Mutating a nanobody against a bacterial gamma-butyrobetaine hydroxylase-like domain

The target is a bacterial gamma-butyrobetaine hydroxylase-like N-terminal domain-containing protein: MAGLKPNTPQPTALTLHQGARMLDIAFDDGSAFSLPCEYLRVYSPSAEVRGHGAGPGVLQTGKREVNIVAIEPVGNYAVKLVFDDGHDSGLYSWDWLFELGRDQTTLWQDYLDKLTAHGASRDQSSNASRDRLDNASRAPQRHD

The starting design is a 112-residue nanobody: EVQLVESGGGLVQAGGSLRLSCVASGISPDEPNLAWYRQPPGNERDWVATIVGKVLVYADSVKGRFTVSRDNAKNTLYLQMNSLEPEDTATYYCWDILSHIWGQGTLVTVSS

Computed backbone of the complex, before any changes:
Amino acid sequence: MAGLKPNTPQPTALTLHQGARMLDIAFDDGSAFSLPCEYLRVYSPSAEVRGHGAGPGVLQTGKREVNIVAIEPVGNYAVKLVFDDGHDSGLYSWDWLFELGRDQTTLWQDYLDKLTAHGASRDQSSNASRDRLDNASRAPQRHD
Amino acid sequence: EVQLVESGGGLVQAGGSLRLSCVASGISPDEPNLAWYRQPPGNERDWVATIVGKVLVYADSVKGRFTVSRDNAKNTLYLQMNSLEPEDTATYYCWDILSHIWGQGTLVTVSS
Repeated sequence: MAGLKPNTPQPTALTLHQGARMLDIAFDDGSAFSLPCEYLRVYSPSAEVRGHGAGPGVLQTGKREVNIVAIEPVGNYAVKLVFDDGHDSGLYSWDWLFELGRDQTTLWQDYLDKLTAHGASRDQSSNASRDRLDNASRAPQRHD
Repeated sequence: EVQLVESGGGLVQAGGSLRLSCVASGISPDEPNLAWYRQPPGNERDWVATIVGKVLVYADSVKGRFTVSRDNAKNTLYLQMNSLEPEDTATYYCWDILSHIWGQGTLVTVSS
């Protein structure tokens, strides 16, 4: 049994747009998604990102410009996405890619909300911005 | 036991076309998990294209110009390369990701 569940939608197309930093995926149920490389990176299913089962995930920051430089098969049900920041430990099952596509709007907003709550940034120059805010760990409950 | 043999390389003018072949043995023809890489002279190997199950994916630098196709009866994968440019000059390798077996490579030289 190749998939995790019997009724998992199967991909029919996978297209990487490295210039736009987008991964397009189409499934045999007729759905199709365009997934930014940053989105895929910050929701990587690796233990480094999701945590080691017992703890919360690790908020990923500074990933706006990240790109995919290789896509490698893992059996016939997943791919490893190799990112140009050196992250290659995430194995993206067809189930996970479908979930990321289906829930993209909600998950992306959740990520942005977490960045705001932690005073963090999508940009790699966040350390310079931190000097102006003088509180890298500040939780902006009311954003004073 | 797994053996990959690339062929079809050669010298071609910019704008030209070539078709590379990867003849595989010891691999299931129904579910190839193959990738094409290339190594430009003096550089690291770069990913070109991947086939996994029924889906194909290409590096942006070759998308629209290169096409992977398969002949299951001959257990052969093809890389059709069109609109070739000098930057495509490299040794091209077929790679079976599951067995970690590389082919010997076939040299493609694109002259301007």

All structures and effects of sequence changes here are inferred from computation, not measured. Numbering is sequential along each chain and follows no antibody scheme.

The nanobody sits mainly against the target's strands. In CDR2, T50 hydrogen-bonds to the backbone of target I71 and rests on target P73, while V52 meets target P73, N76 and W94. Binder V55 covers target P11 and L14, and binder V57 covers target L14 and I71. N33 in CDR1 and I97 in CDR3 also reach target P73, with I97 touching target E72 too. From the framework, Y37 hydrogen-bonds to target E72, W47 lies over target L16, A70 and I71, and D60 and K63 touch target H17 and T15, respectively. This design is the incumbent, the best so far, from which mutants are made.

The first mutant combines N33K, T50W and L56K. My read: probably a large loss in affinity. The model finds no convincing placement for the binder. Two small neighbors of target P73 have grown, while the old L56 only grazed target L14. This mutant alone cannot assign the blame.

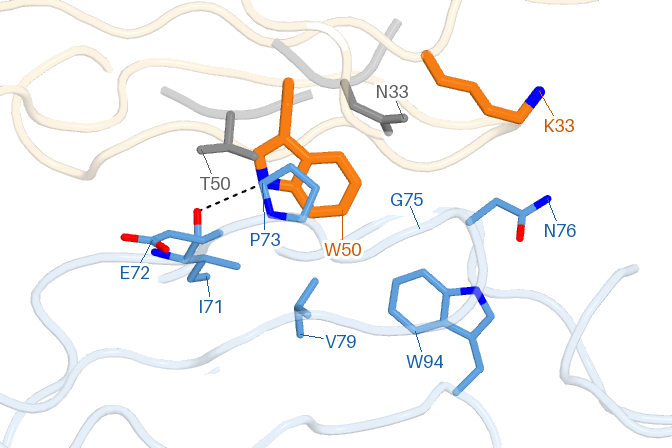
T50W and N33K near target I71, P73 and N76, with old side chains gray, new ones orange and target residues blue. Here and below, any dashes link polar atoms that lie close in one sampled model; a bond that most other predictions lack is treated as absent in the text.

Next is T50N; predicted verdict, strongly detrimental. No reliable binding arrangement emerges. Asparagine can hydrogen-bond, but its longer amide may not reproduce threonine's bond to the target I71 backbone while fitting beside target P73.

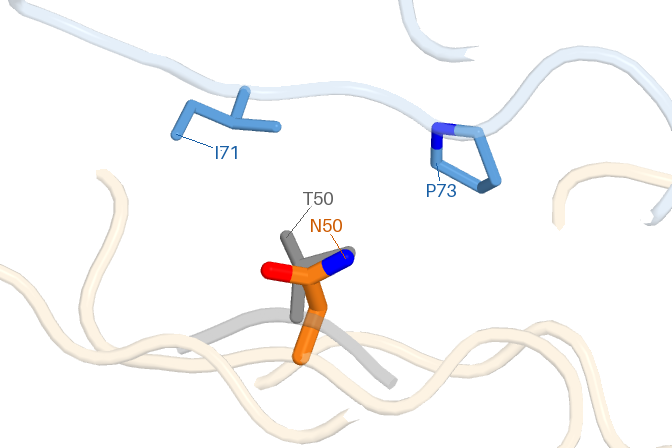
T50N, overlaid on the earlier pose, beside target I71 and P73.

The model says V52Q greatly weakens the interface. Valine sat against target P73, N76 and W94, and with glutamine the docking becomes uncertain. A long polar side chain probably suits the proline and tryptophan rings poorly.

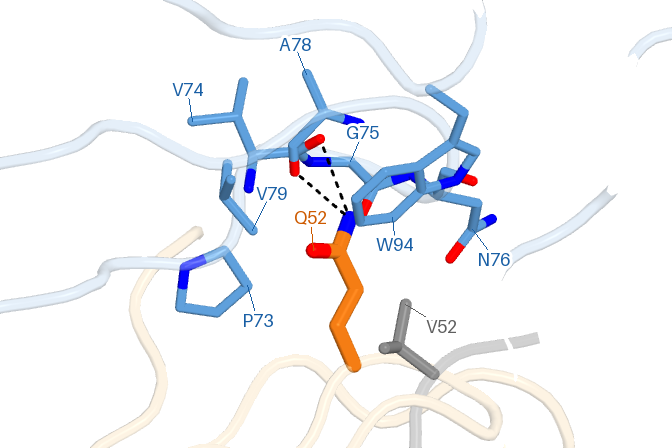
V52Q near target P73, N76 and W94.

Here is my read on N33H: probably a steep drop in affinity. Asparagine leaned on target P73, and a rigid imidazole may be too bulky there, though there is no trustworthy pose to check this against.

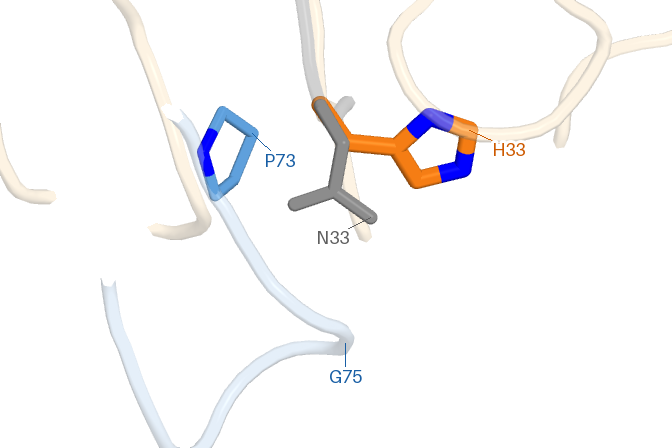
N33H, overlaid on the earlier pose, beside target P73 and G75.

For T50W alone, the computed verdict is severely detrimental. The binder again has no settled position. Tryptophan removes the hydroxyl and probably crowds target I71 and P73. It could account for the first mutant's result, although that does not clear N33K or L56K.

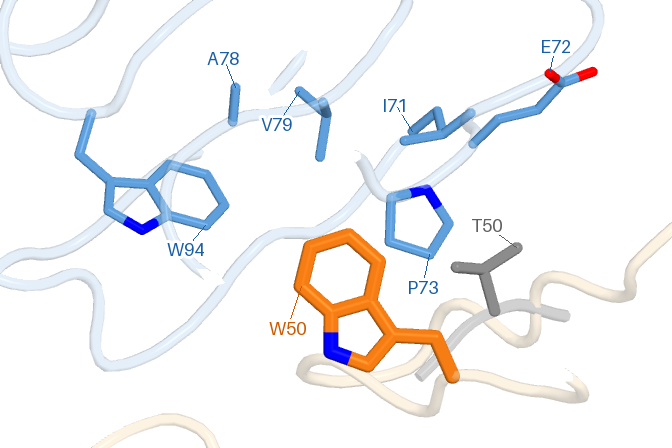
T50W near target I71, E72, P73 and W94.

The model says T50I, V55W and V57S together weaken the interface. The binder docks differently. Its I50 touches target I71 and P73 without the hydrogen bond, and its S57 only brushes target I71. Binder W55 leaves target P11 and L14 for target L16, Q18, V69, A70 and I71. The new aromatic contacts apparently do not repay what is lost.

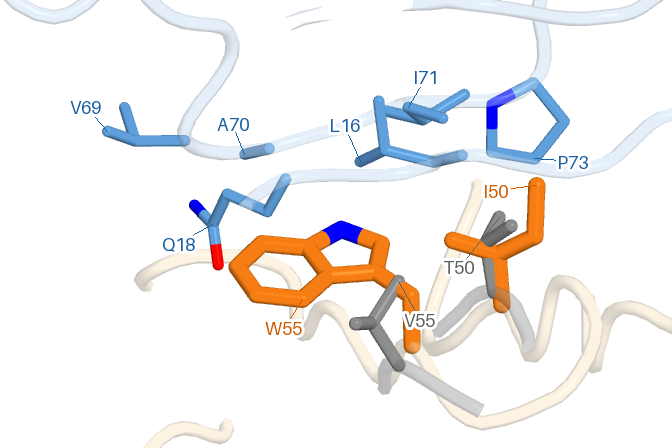
V55W and T50I near target L16, Q18, I71 and P73, with the old binder overlaid on the new pose.

My read on T50V: probably a large loss in affinity. The model cannot place this binder with confidence. Valine has nearly threonine's shape, with a methyl replacing the hydroxyl, so this is the clearest suggestion that the bond to the target I71 backbone matters. The starting design remains the incumbent.

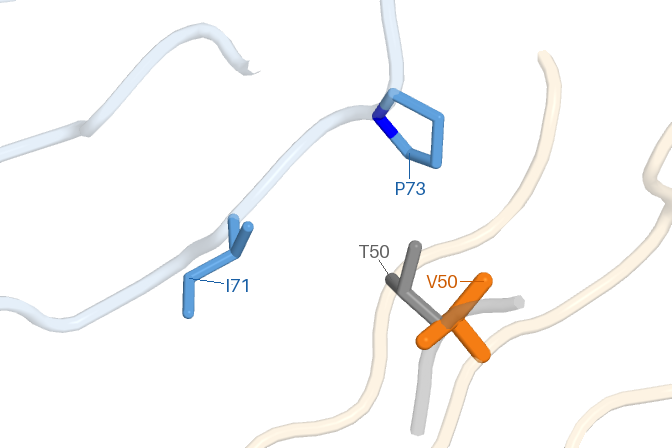
T50V beside target I71 and P73.

Next is V52I; predicted verdict, strongly beneficial. It becomes the incumbent. Isoleucine keeps target P73 and W94 but gives up target N76. Elsewhere, binder D60 and K63 gain hydrogen bonds to the backbones of target Q18 and L16, respectively, and binder I97 trades target P73 for target K80. Local contacts do not explain the gain, which may reflect a subtle reseating of the framework.

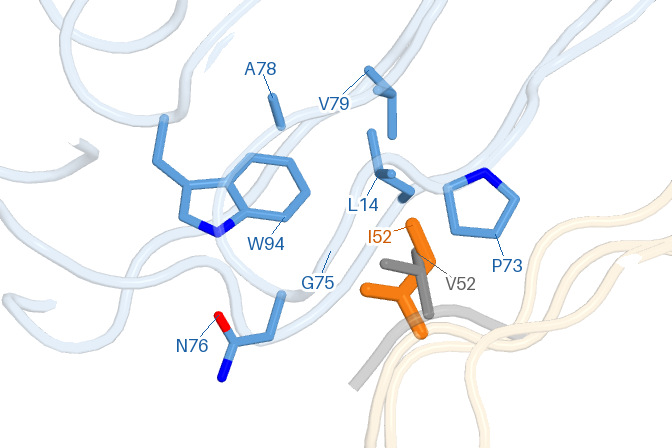
V52I near target P73, N76, V79 and W94.

The model says I97T strengthens the interface, so it is carried forward with V52I. Isoleucine lay against target E72 and K80, whereas threonine keeps E72 and hydrogen-bonds to the target P73 backbone. A small hydroxyl side chain seems well suited to this exposed backbone. The backbone of binder D30 also bonds to target N76, and binder I52 picks up target N76 and V79, although binder N33 slips off target P73.

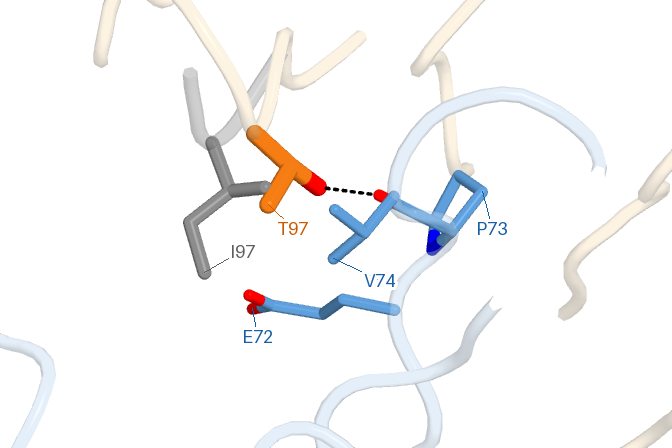
I97T beside target E72, P73 and V74, with the old binder overlaid on the new pose.

Here is my read on V57F: probably a major loss in affinity. Valine fitted against target L14 and I71, and phenylalanine yields no dependable complex. The patch is hydrophobic but may lack room for a ring.

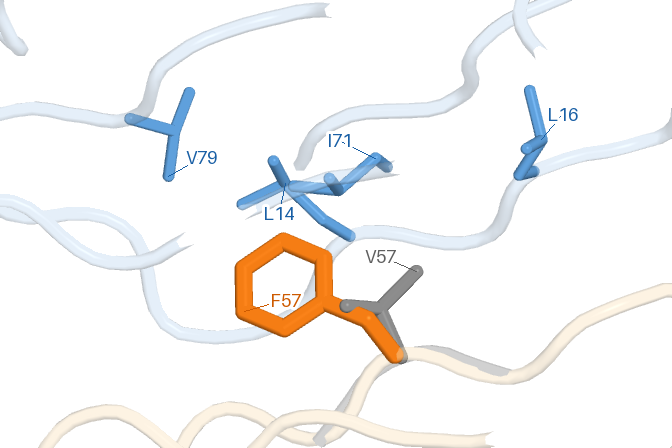
V57F near target L14, L16, I71 and V79.

For K54G, the computed verdict is inconsequential, and the incumbent stays. Neither residue at this CDR2 position makes lasting contact with the target, which probably explains the indifference.

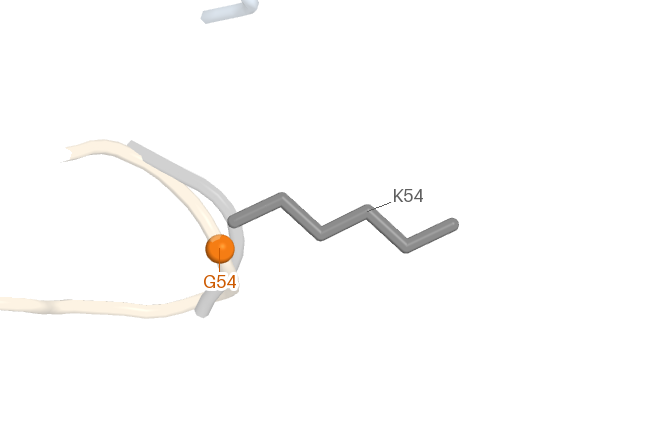
K54G, with no target residue close enough to draw.

The model says E31V leaves the interface about as strong as before. Neither side chain at this CDR1 position engages the target consistently. The backbone of binder G53 gains a hydrogen bond to target N76 without evident benefit, and the mutation is not kept.

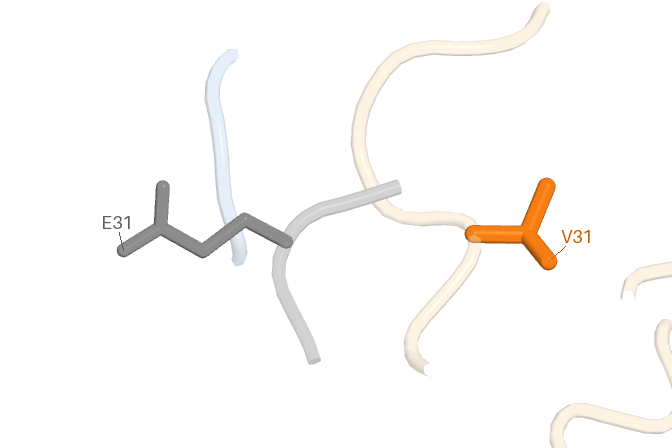
E31V, with the old binder overlaid on the new pose and no target residue close enough to draw.

My read on N33D, L34Y and G53R together: probably a loss in affinity. In the incumbent, N33 hydrogen-bonds to the target G75 backbone, while D33 simply touches target P73. Aspartate lacks the amide's donor, which may matter. Binder position 34 still just grazes target P73. Binder R53 settles against target N76, but binder D30 and I52 lose that residue, and I52 also loses target V79. The three effects cannot be separated, and none of the mutations is kept.

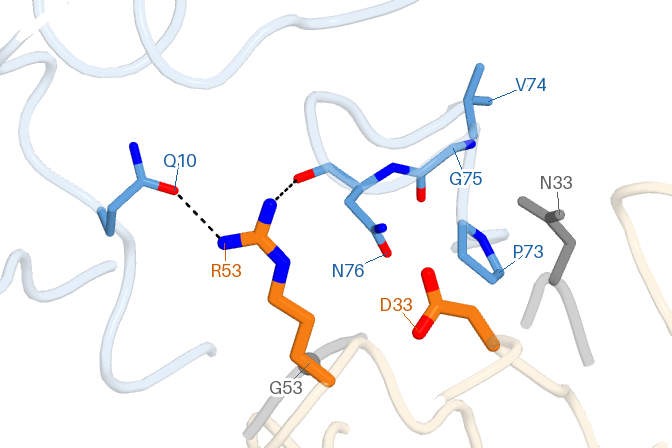
N33D and G53R near target P73, G75 and N76.

Next come S28T, I52V and L56I together; predicted verdict, beneficial. This is the new incumbent. Binder position 28 still has no steady contact, position 56 still skims target L14, and V52 keeps target P73, N76, V79 and W94. Binder N33 now nestles against target P73, G75 and N76, while binder D30 loses its bond to target N76. Closer CDR1 packing may explain the gain, but no single mutation earns the credit. Isoleucine at 52, helpful earlier, appears dispensable in this background.

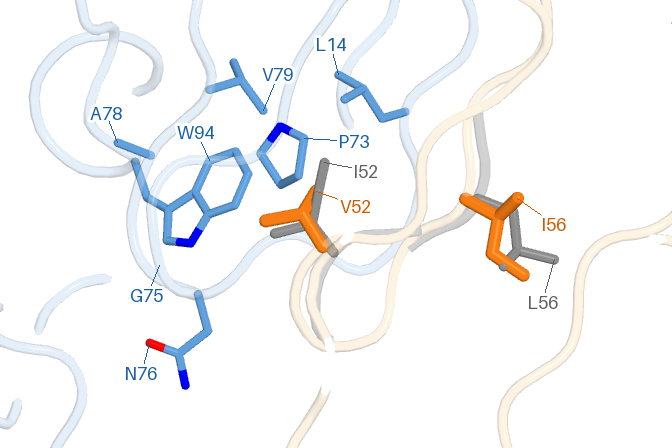
I52V and L56I near target L14, P73, V79 and W94.

The model says A35L, V52I and T97I together sharply weaken the interface, so the incumbent stays. Alanine in CDR1 scarcely reached target P73, whereas leucine presses on target E72 and P73. Binder I97 cannot make threonine's hydrogen bonds to target E72 and the P73 backbone. Binder I52 loses target N76, binder N33 loses packing with target G75 and N76, and binder Y37 loses packing with target E72, though binder D60 gains target H17. Lost bonds and crowding are both plausible causes.

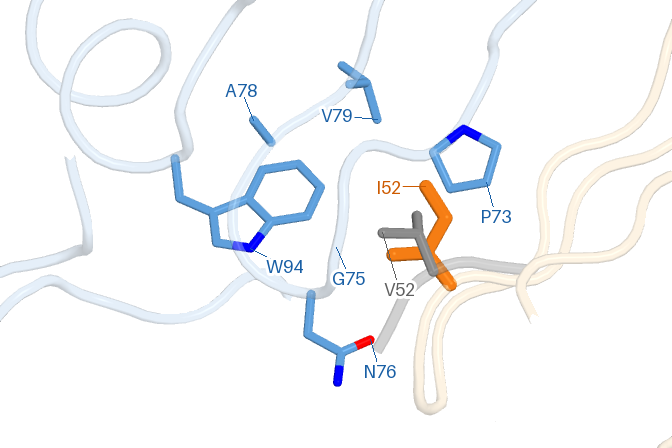
V52I beside target P73, G75, N76 and W94.

Here is my read on T50W in this incumbent: probably a large loss in affinity. Threonine bonded to the target I71 backbone and fitted against target I71, E72 and P73. With tryptophan there is again no credible placement, so the retained mutations do not seem to make this site more tolerant.

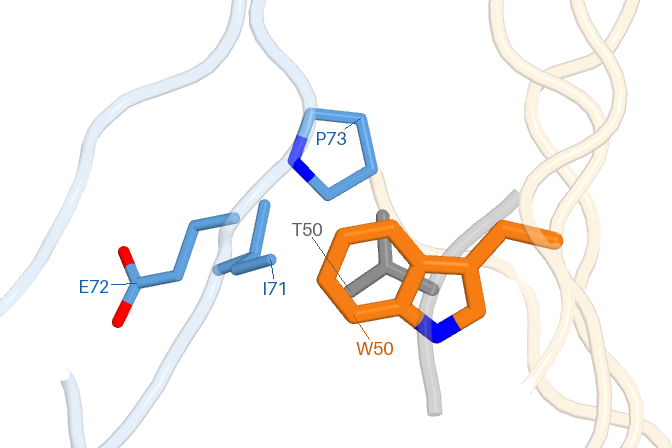
T50W beside target I71, E72 and P73.

The best design carries S28T, L56I and I97T, with position 52 back to valine. Its interface is modelled confidently and predicted to be much stronger than the starting one: EVQLVESGGGLVQAGGSLRLSCVASGITPDEPNLAWYRQPPGNERDWVATIVGKVIVYADSVKGRFTVSRDNAKNTLYLQMNSLEPEDTATYYCWDTLSHIWGQGTLVTVSS

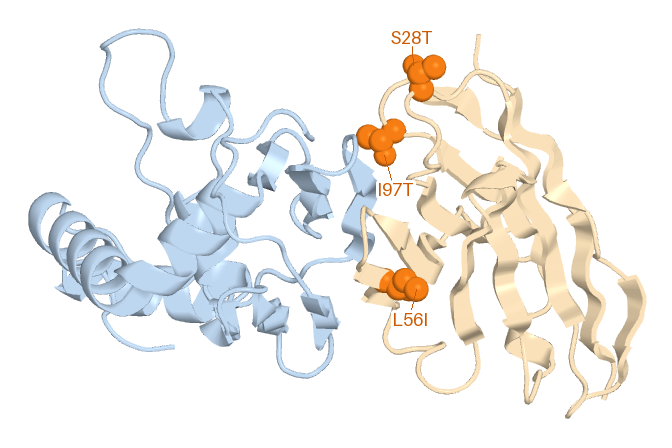
The final complex, with the target pale blue, the binder pale orange and side chains that differ from the start as orange spheres.

The predictions favor small polar side chains that hydrogen-bond to the target backbone from I71 to G75. Binder T50 serves target I71, binder T97 serves target P73 as well as the E72 side chain, and binder N33 serves target G75. Threonine at 50 looks especially hard to replace, since every mutant lacking it fares worse.

They also favor compact hydrophobic residues in CDR2: valine or isoleucine at 52, depending on background, against target P73, V79 and W94, and valine at 57 against target L14 and I71. Binder V55 covers target P11 to L14, though it is never mutated alone. Other modelled contacts go untested: binder Y37 and W95 bond to target E72, binder W47 covers target L16, A70 and I71, binder L98 meets target V74, and binder D60 and K63 hold the target backbone at L16, Q18 and G19.

The predictions argue against bulky rings at binder positions 33, 50 and 57, a long polar side chain at 52, and removing the hydroxyl at 50 or 97. The mutations tried at 31 and 54, which lack steady target contact, offer no predicted gain.